Biochemist: The target is an SCP2 sterol-binding domain-containing protein from Bacillus: MSIFEPFIVSFNQKSHLHSLVRHAPLQVCIDTEKGVYFLSIENEVAHAPQQLNSINEGSDTVTISTSYNSALELLYGKIKLREAQTQQLLTISGSLRATLLLEAILFLAKPDEQCA

The starting nanobody, numbered sequentially, is: QVQLVESGGGLVQAGGSLRLSCAASGYTSSITQMGWFRQAPGKEREGVAAMFSLSGSTLYADSVKGRFTISRDKGKNTVYLQMDSLKPEDTATYYCAAATSADSFNAFDHWGQGTQVTVSS

Predicted structure:
């Protein structure tokens, strides 16, 4: 089960957010002590591939290195991405534009409390 | 800043092996991923292999799976590319690259100088 699954369910149900990614596909990797996890947002749909299709030098991939617990807090919207970075809970690589987009959708599409 | 220095390129006959090394120095704690790219004349640069810093998980291009192995020296910031069963199609300049926390327009934002690998028939 992907660490991203609760976020994917929530994001795909919140159609009002899909315009944010309409022309900005996003690839995300979260590297943790328990493994690496992938998220792909393409054609306004989020899913969790087993791995990325290719090794890209492009600007639309964001890689986050953090503990498994910090990754969960991020994905459940308990902390914003750049706030976690400022607190040194994670390291982010990727373009600023992709990072800011990711921060917005992670927070806005966080799973609802009743969906826990 | 992160600096990357490659070594180990050369000329080899088809079917042979080479091992590339890449030593990272500087602010290496910012590195989230290290990898190898290659560029043949007249072609776009393509990803070959990558390794994630925390998990050690690896990715490979389909064209090299089963023939190339990325690895690292534990406790050091050196990655290797073991290239076995080399083919003339593997002839290219090979670049070490790192993804770091530096703000940039590219996911891999630090690059080595490149090392030439030539595979003869």
């Amino acid at each position: 089960m992907s660490i991203f699954e609760p976020f994917i369910v929530s994001f795909n149900q919140k159609s009002h957010l899909h315009s944010l990614v309409r022309h900005a596909p996003l690839q995300v990797c979260i590297d943790t002590e328990k493994g690496v996890y992938f998220l792909s947002i393409e054609n306004e749909v989020a899913h969790a591939p087993q791995q990325l299709n290719s090794i890209n030098e492009g600007s639309d991939t964001v890689t986050i290195s953090t503990s498994y617990n910090s990754a969960l807090e991020l994905l459940y919207g308990k902390i914003k991405l750049r706030e976690a970075q400022t607190q040194q809970l994670l390291t982010i690589s990727g373009s600023l534009r992709a990072t800011l987009l990711l921060e917005a959708i992670l927070f806005l599409a966080k799973p609802d409390e009743q969906c826990a | 800043q992160v600096q990357l220095v490659e070594s180990g390129g050369g000329l080899v006959q088809a079917g042979g092996s080479l091992r590339l090394s890449c030593a990272a120095s500087g602010y290496t704690s910012s590195i989230t991923q290290m990898g190898w790219f290659r560029q043949a004349p007249g072609k776009e640069r393509e990803g070959v292999a990558a390794m994630f810093s925390l998990s050690g998980s690896t990715l490979y291009a389909d064209s090299v799976k089963g023939r190339f192995t990325i690895s690292r020296d534990k406790g050091k910031n050196t990655v290797y590319l073991q290239m076995d069963s080399l083919k003339p199609e593997d002839t290219a300049t090979y670049y070490c690259a790192a993804a770091t926390s530096a703000d940039s327009f590219n996911a891999f934002d630090h690059w080595g100088q490149g090392t030439q690998v030539t595979v003869s028939s």

Structural biologist: All structures and binding effects here are model predictions, so experiments might show something different.

Biochemist: What does S55R do in the nanobody's CDR2?

Structural biologist: The serine hydrogen-bonds to target D31 through both backbone and side chain, and rests against G35. The mutant ranks far lower, with no reliable binding pose. Arginine could pair with an aspartate, but is probably too long for this spot.

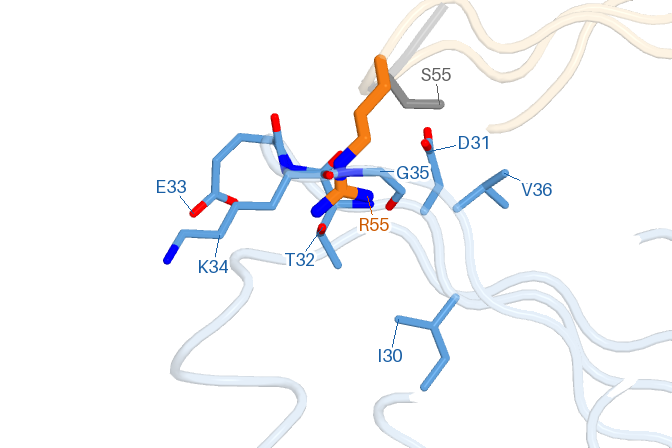
S55R overlaid on the earlier pose near target D31 and G35, with the old side chain gray, the new one orange and target residues blue. Each close-up shows one of several predicted models, with close polar atoms joined by dashes; the text goes by what most predictions agree on, which may be fewer bonds.

Biochemist: And F52V, in the same loop?

Structural biologist: The phenylalanine lies across target C29, D31, V36, F38 and T63. With valine the design ranks far lower and has no convincing placement. A short side chain presumably cannot cover this broad, partly hydrophobic patch.

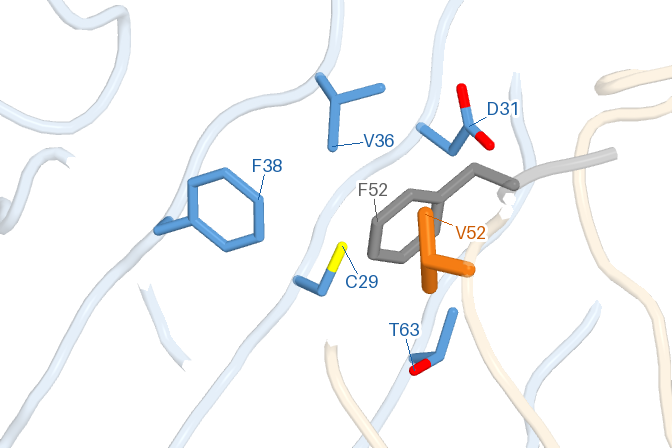
F52V beside target C29, D31, V36, F38 and T63.

Biochemist: How does F52I compare?

Structural biologist: It replaces the same ring over target V36 and F38, and also ranks far below the start. The pose is uncertain, suggesting that hydrophobicity cannot make up for the ring's size and flatness.

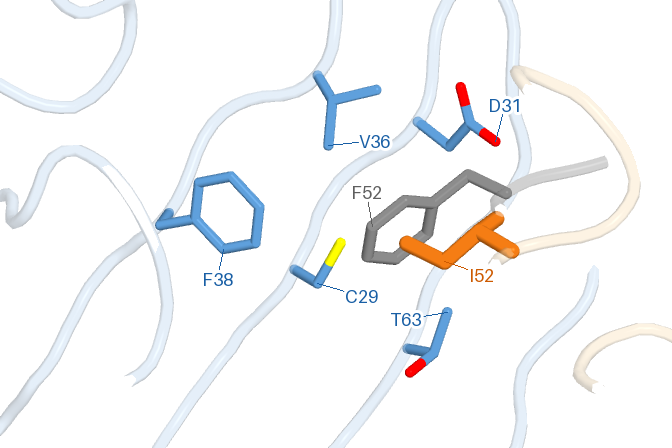
F52I beside target C29, D31, V36, F38 and T63.

Biochemist: What about S55G?

Structural biologist: This removes the hydroxyl that bonds to target D31. The mutant ranks much lower, without a dependable pose. Since arginine fares poorly too, the position seems to need both a small side chain and that hydrogen bond.

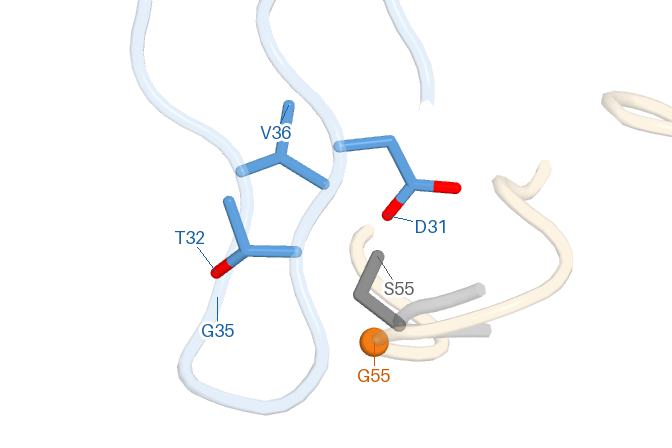
S55G near target D31, T32, G35 and V36.

Biochemist: What happens with T32N in CDR1?

Structural biologist: The nanobody's threonine touches target T63, T91 and S93, hydrogen-bonding to S93. This mutant ranks far higher and becomes the best design so far. Asparagine bonds to target S65, T91 and S93, although framework F37 loses touch with target N56. An amide both donates and accepts hydrogen bonds, which likely suits these hydroxyl-rich strands.

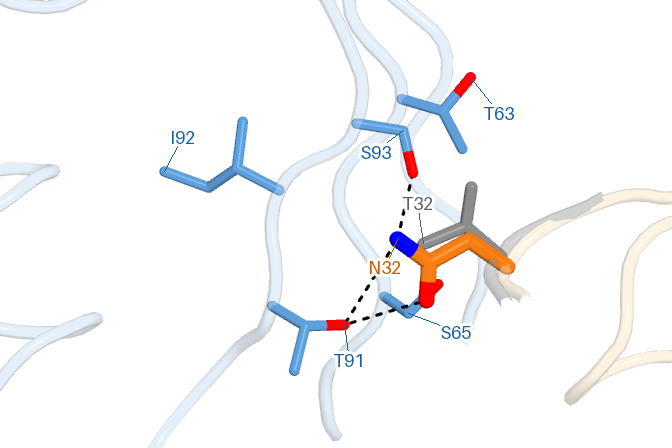
T32N among target T63, S65, T91 and S93.

Biochemist: On that background, what do L54R and A107Y do together?

Structural biologist: L54 in CDR2 touches target D31, T32, S65 and T66, with a backbone bond to D31. A107 in CDR3 makes backbone bonds with target E57 and G58 and touches T61. The pair ranks higher, and both mutations carry forward.

R54 keeps the D31 bond and adds bonds to target S65 and the T66 backbone. Y107 gives up alanine's backbone bonds to lie across target T61, V62, T63 and S93, hydrogen-bonding to T63. Nanobody A99 gains a backbone bond to S93, while N32 loses its bond to S65. Longer side chains with polar tips may suit this surface, but neither mutation can be credited alone.

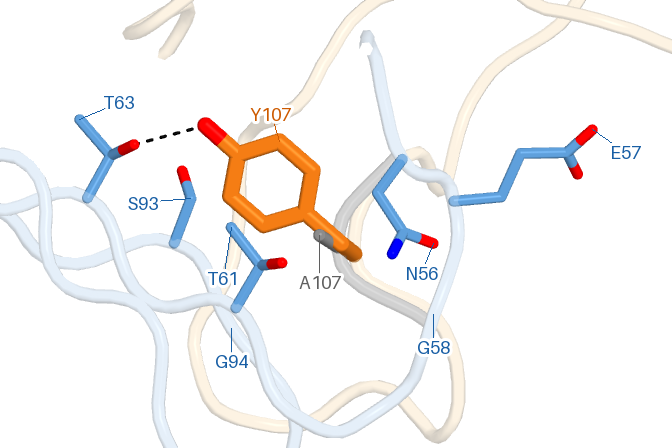
A107Y near target E57, G58, T61, T63 and S93.

Biochemist: And L59Y with Y107R?

Structural biologist: L59 in CDR2 rests on target I55, and Y107 covers the strand around T63. The combination ranks far below the best design so far. Y59 still touches I55, but R107 makes only a backbone bond with target E57. Nanobody N32 also lets go of S93, and A50 of I55. Losing the tyrosine's packing is a plausible cause, though Y59 may contribute.

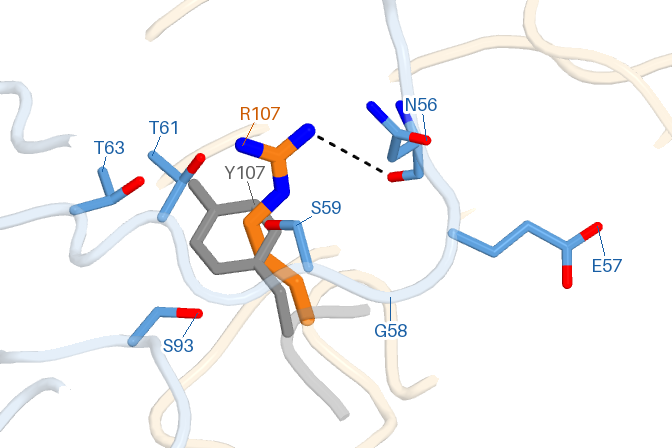
Y107R near target E57, T61, T63 and S93.

Biochemist: How does A99K in CDR3 fare?

Structural biologist: The alanine's backbone bonds to target S93. Lysine ranks much lower. It makes no lasting contact, and despite a few new contacts elsewhere, nanobody N32 loses S93 and F52 loses T63. A long, charged side chain may disturb how the loops sit on the strands.

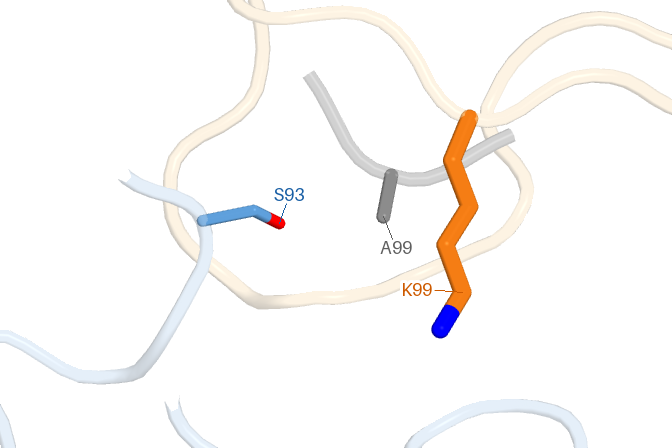
A99K beside target S93.

Biochemist: Further along CDR3, what about D103L?

Structural biologist: The aspartate only grazes target G94. The mutant ranks higher and is now the best design so far. Yet leucine has no consistent target contact, nanobody S101 and A102 lose backbone bonds with target G94 and I92, and N32 packs less against S93. The contacts don't explain the gain.

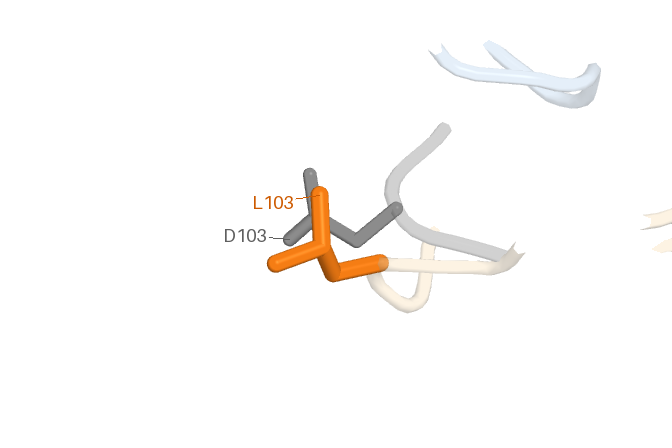
D103L, with no target residue close enough to draw.

Biochemist: What does F52W do to that design?

Structural biologist: The phenylalanine still spans target C29, D31, V36, F38 and T63. Tryptophan ranks about level, so phenylalanine stays. The indole covers much the same patch and hydrogen-bonds to T63, while nanobody F108 and W111 lose touch with target N56 and E57, respectively. A large aromatic ring seems to be what counts.

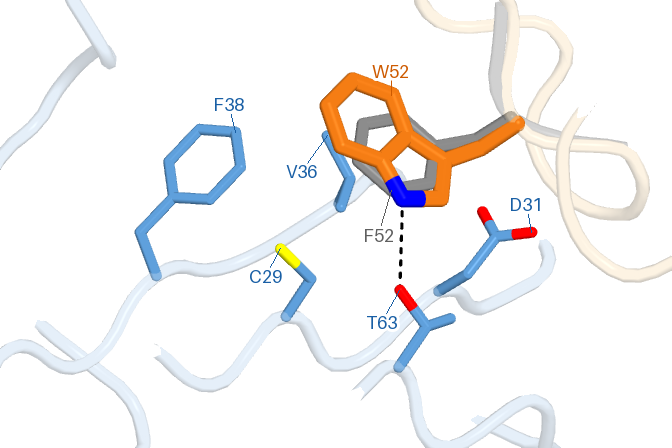
F52W against target C29, D31, V36, F38 and T63.

Biochemist: And S55L?

Structural biologist: This again replaces the serine bonded to target D31 beside G35. It ranks far lower, and no trustworthy pose emerges. Leucine adds bulk and has no hydroxyl, probably a poor match for a nearby carboxylate.

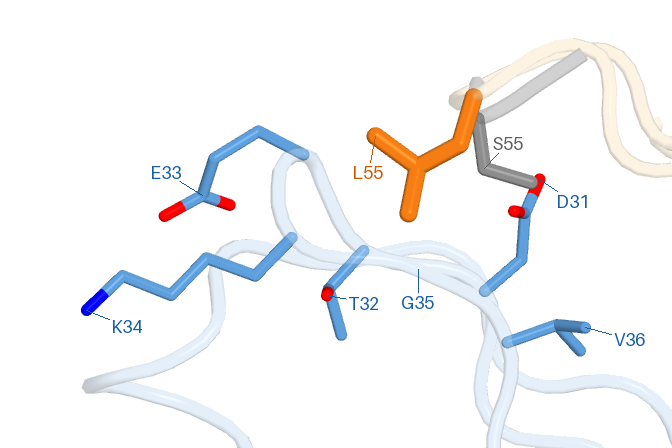
S55L overlaid on the earlier pose near target D31 and G35.

Biochemist: What about N32F together with R54K?

Structural biologist: N32 bonds to target T91 and S93, and R54's side chain to S65 and the T66 backbone. The double mutant ranks much lower. F32 touches target T63 and S93, and K54 keeps its backbone bond to D31, but all those side-chain bonds disappear, as does nanobody A99's bond to S93. Packing and positive charge apparently cannot replace that network, though the two effects can't be separated.

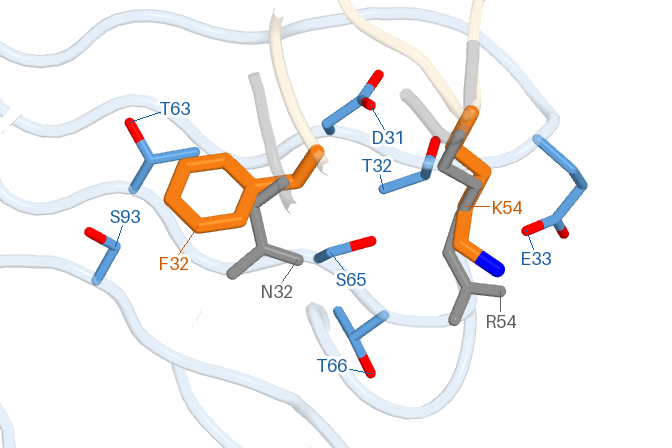
N32F and R54K near target D31, T63, S65, T66 and S93.

Biochemist: Does T58I in CDR2 change anything?

Structural biologist: The threonine has no persistent contact with the target. The ranking is essentially unchanged, and the mutation isn't kept. Isoleucine makes no steady contact either, which may explain the tolerance, although nanobody L103 now touches target L96.

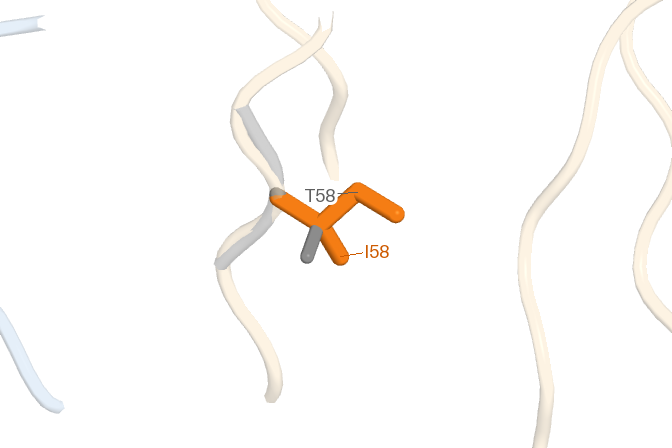
T58I, with no target residue near enough to show.

Biochemist: How about A99P?

Structural biologist: Alanine here contributes its backbone bond to target S93. Proline ranks far lower, even though it keeps that bond and packs against S93. The contacts offer no clear reason, but its rigid ring might strain the base of CDR3.

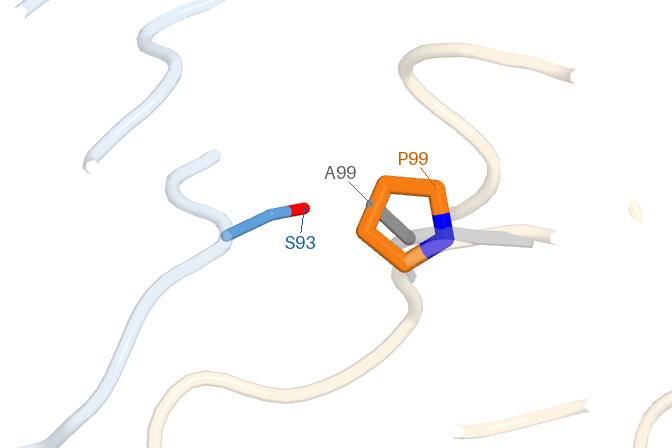
A99P beside target S93.

Biochemist: What happens with F52S?

Structural biologist: It swaps the ring over target C29, V36 and F38 for a small polar group. The design ranks far lower and finds no reliable pose, presumably because that patch is left uncovered.

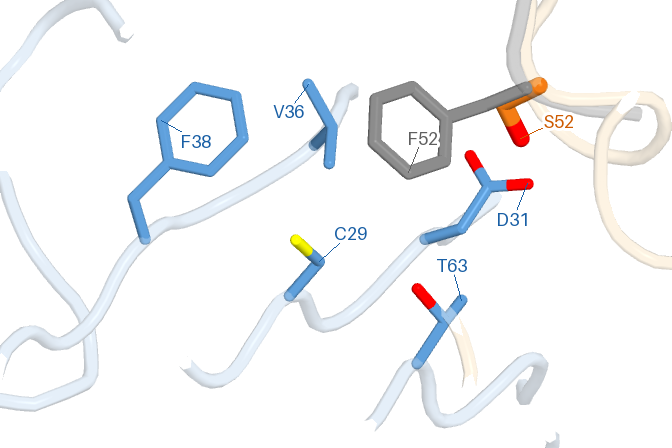
F52S overlaid on the earlier pose near target C29, V36 and F38.

Biochemist: And its neighbor, with S53F?

Structural biologist: Nanobody S53 bonds to target D31 through its backbone. Phenylalanine ranks much lower, with the placement left uncertain. Although the bond needs no side chain, a bulky ring may crowd the loop out of position.

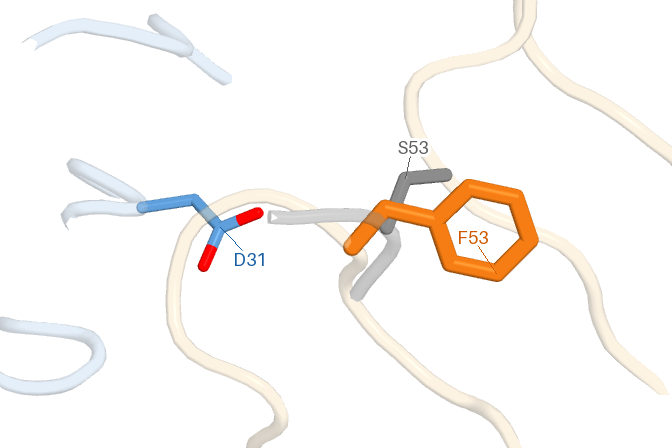
S53F overlaid on the earlier pose beside target D31.

Biochemist: Where does F52N land?

Structural biologist: It replaces the ring that touches both the hydrophobic patch and target D31 and T63. This mutant ranks far lower, without a credible pose. An amide could in principle bond to those polar residues, but likely lacks the surface for V36 and F38.

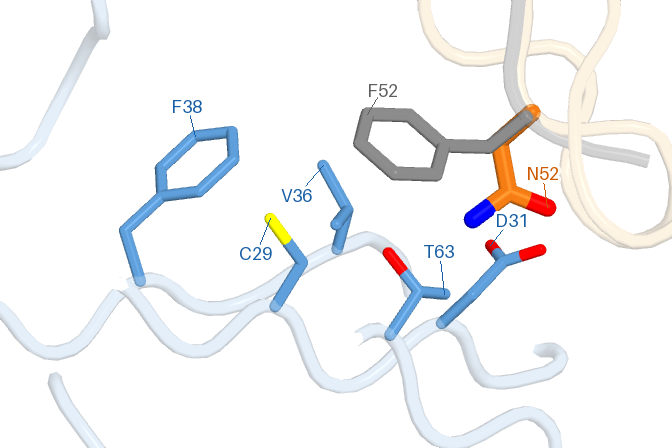
F52N overlaid on the earlier pose near target D31, V36, F38 and T63.

Biochemist: What about S55Y with T100V?

Structural biologist: S55 holds target D31, and T100 in CDR3 makes a backbone bond to target S93. Together the mutations rank far lower. V100 keeps its bond, while Y55 packs on target D31, T32, E33 and T66 and bonds to the T66 backbone. However, nanobody positions 53 to 55 all lose their bonds to D31, and F52 loses F38. Tyrosine probably displaces CDR2, in keeping with the other replacements at 55, though valine's effect isn't isolated.

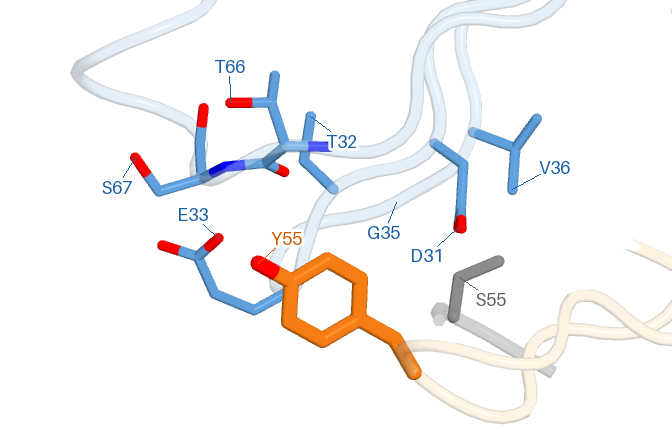
S55Y near target D31, T32, E33 and T66.

Biochemist: Which design is best overall?

Structural biologist: The one carrying T32N, L54R, A107Y and D103L. It ranks far higher than the start, and its predicted interface is confident. Its sequence is: QVQLVESGGGLVQAGGSLRLSCAASGYTSSINQMGWFRQAPGKEREGVAAMFSRSGSTLYADSVKGRFTISRDKGKNTVYLQMDSLKPEDTATYYCAAATSALSFNYFDHWGQGTQVTVSS

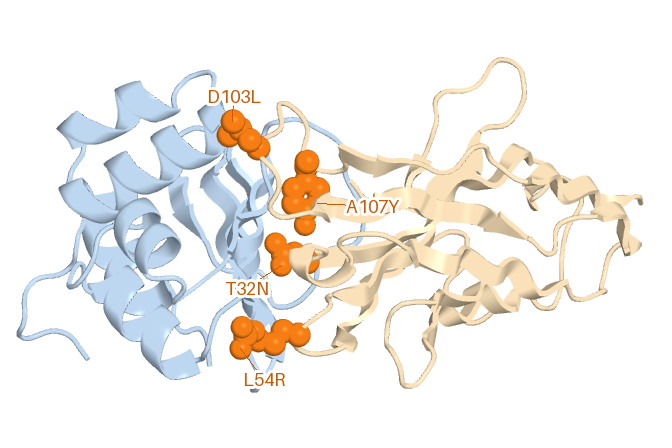
The final complex, with the target pale blue, the nanobody pale orange and the side chains that differ from the start as orange spheres.

Biochemist: So what does this target want from a binder?

Structural biologist: The predictions favor a CDR2 whose backbone at 53 to 55 grips target D31, with serine at 53 and 55. They favor a large aromatic at 52, phenylalanine or tryptophan, over target C29, V36 and F38.

Around the target's hydroxyl-rich strands they favor hydrogen bonders: asparagine at 32 for T91 and S93, and, with support only as a pair, arginine at 54 for S65 and T66 and tyrosine at 107 for T63. Alanine at 99 and threonine at 100 hold S93 through the backbone, and leucine is preferred to aspartate at 103 for unclear reasons.

Nanobody F37, A50, L59 and F108 also cover target I55, and R45 forms a salt bridge with E57, though none of these is mutated alone.

The predictions disfavor small or aliphatic residues at 52, glycine or bulk at 55, phenylalanine at 53, and lysine or proline at 99. They also disfavor the paired changes that strip the hydrogen bonds from 32 and 54 or the ring from 107.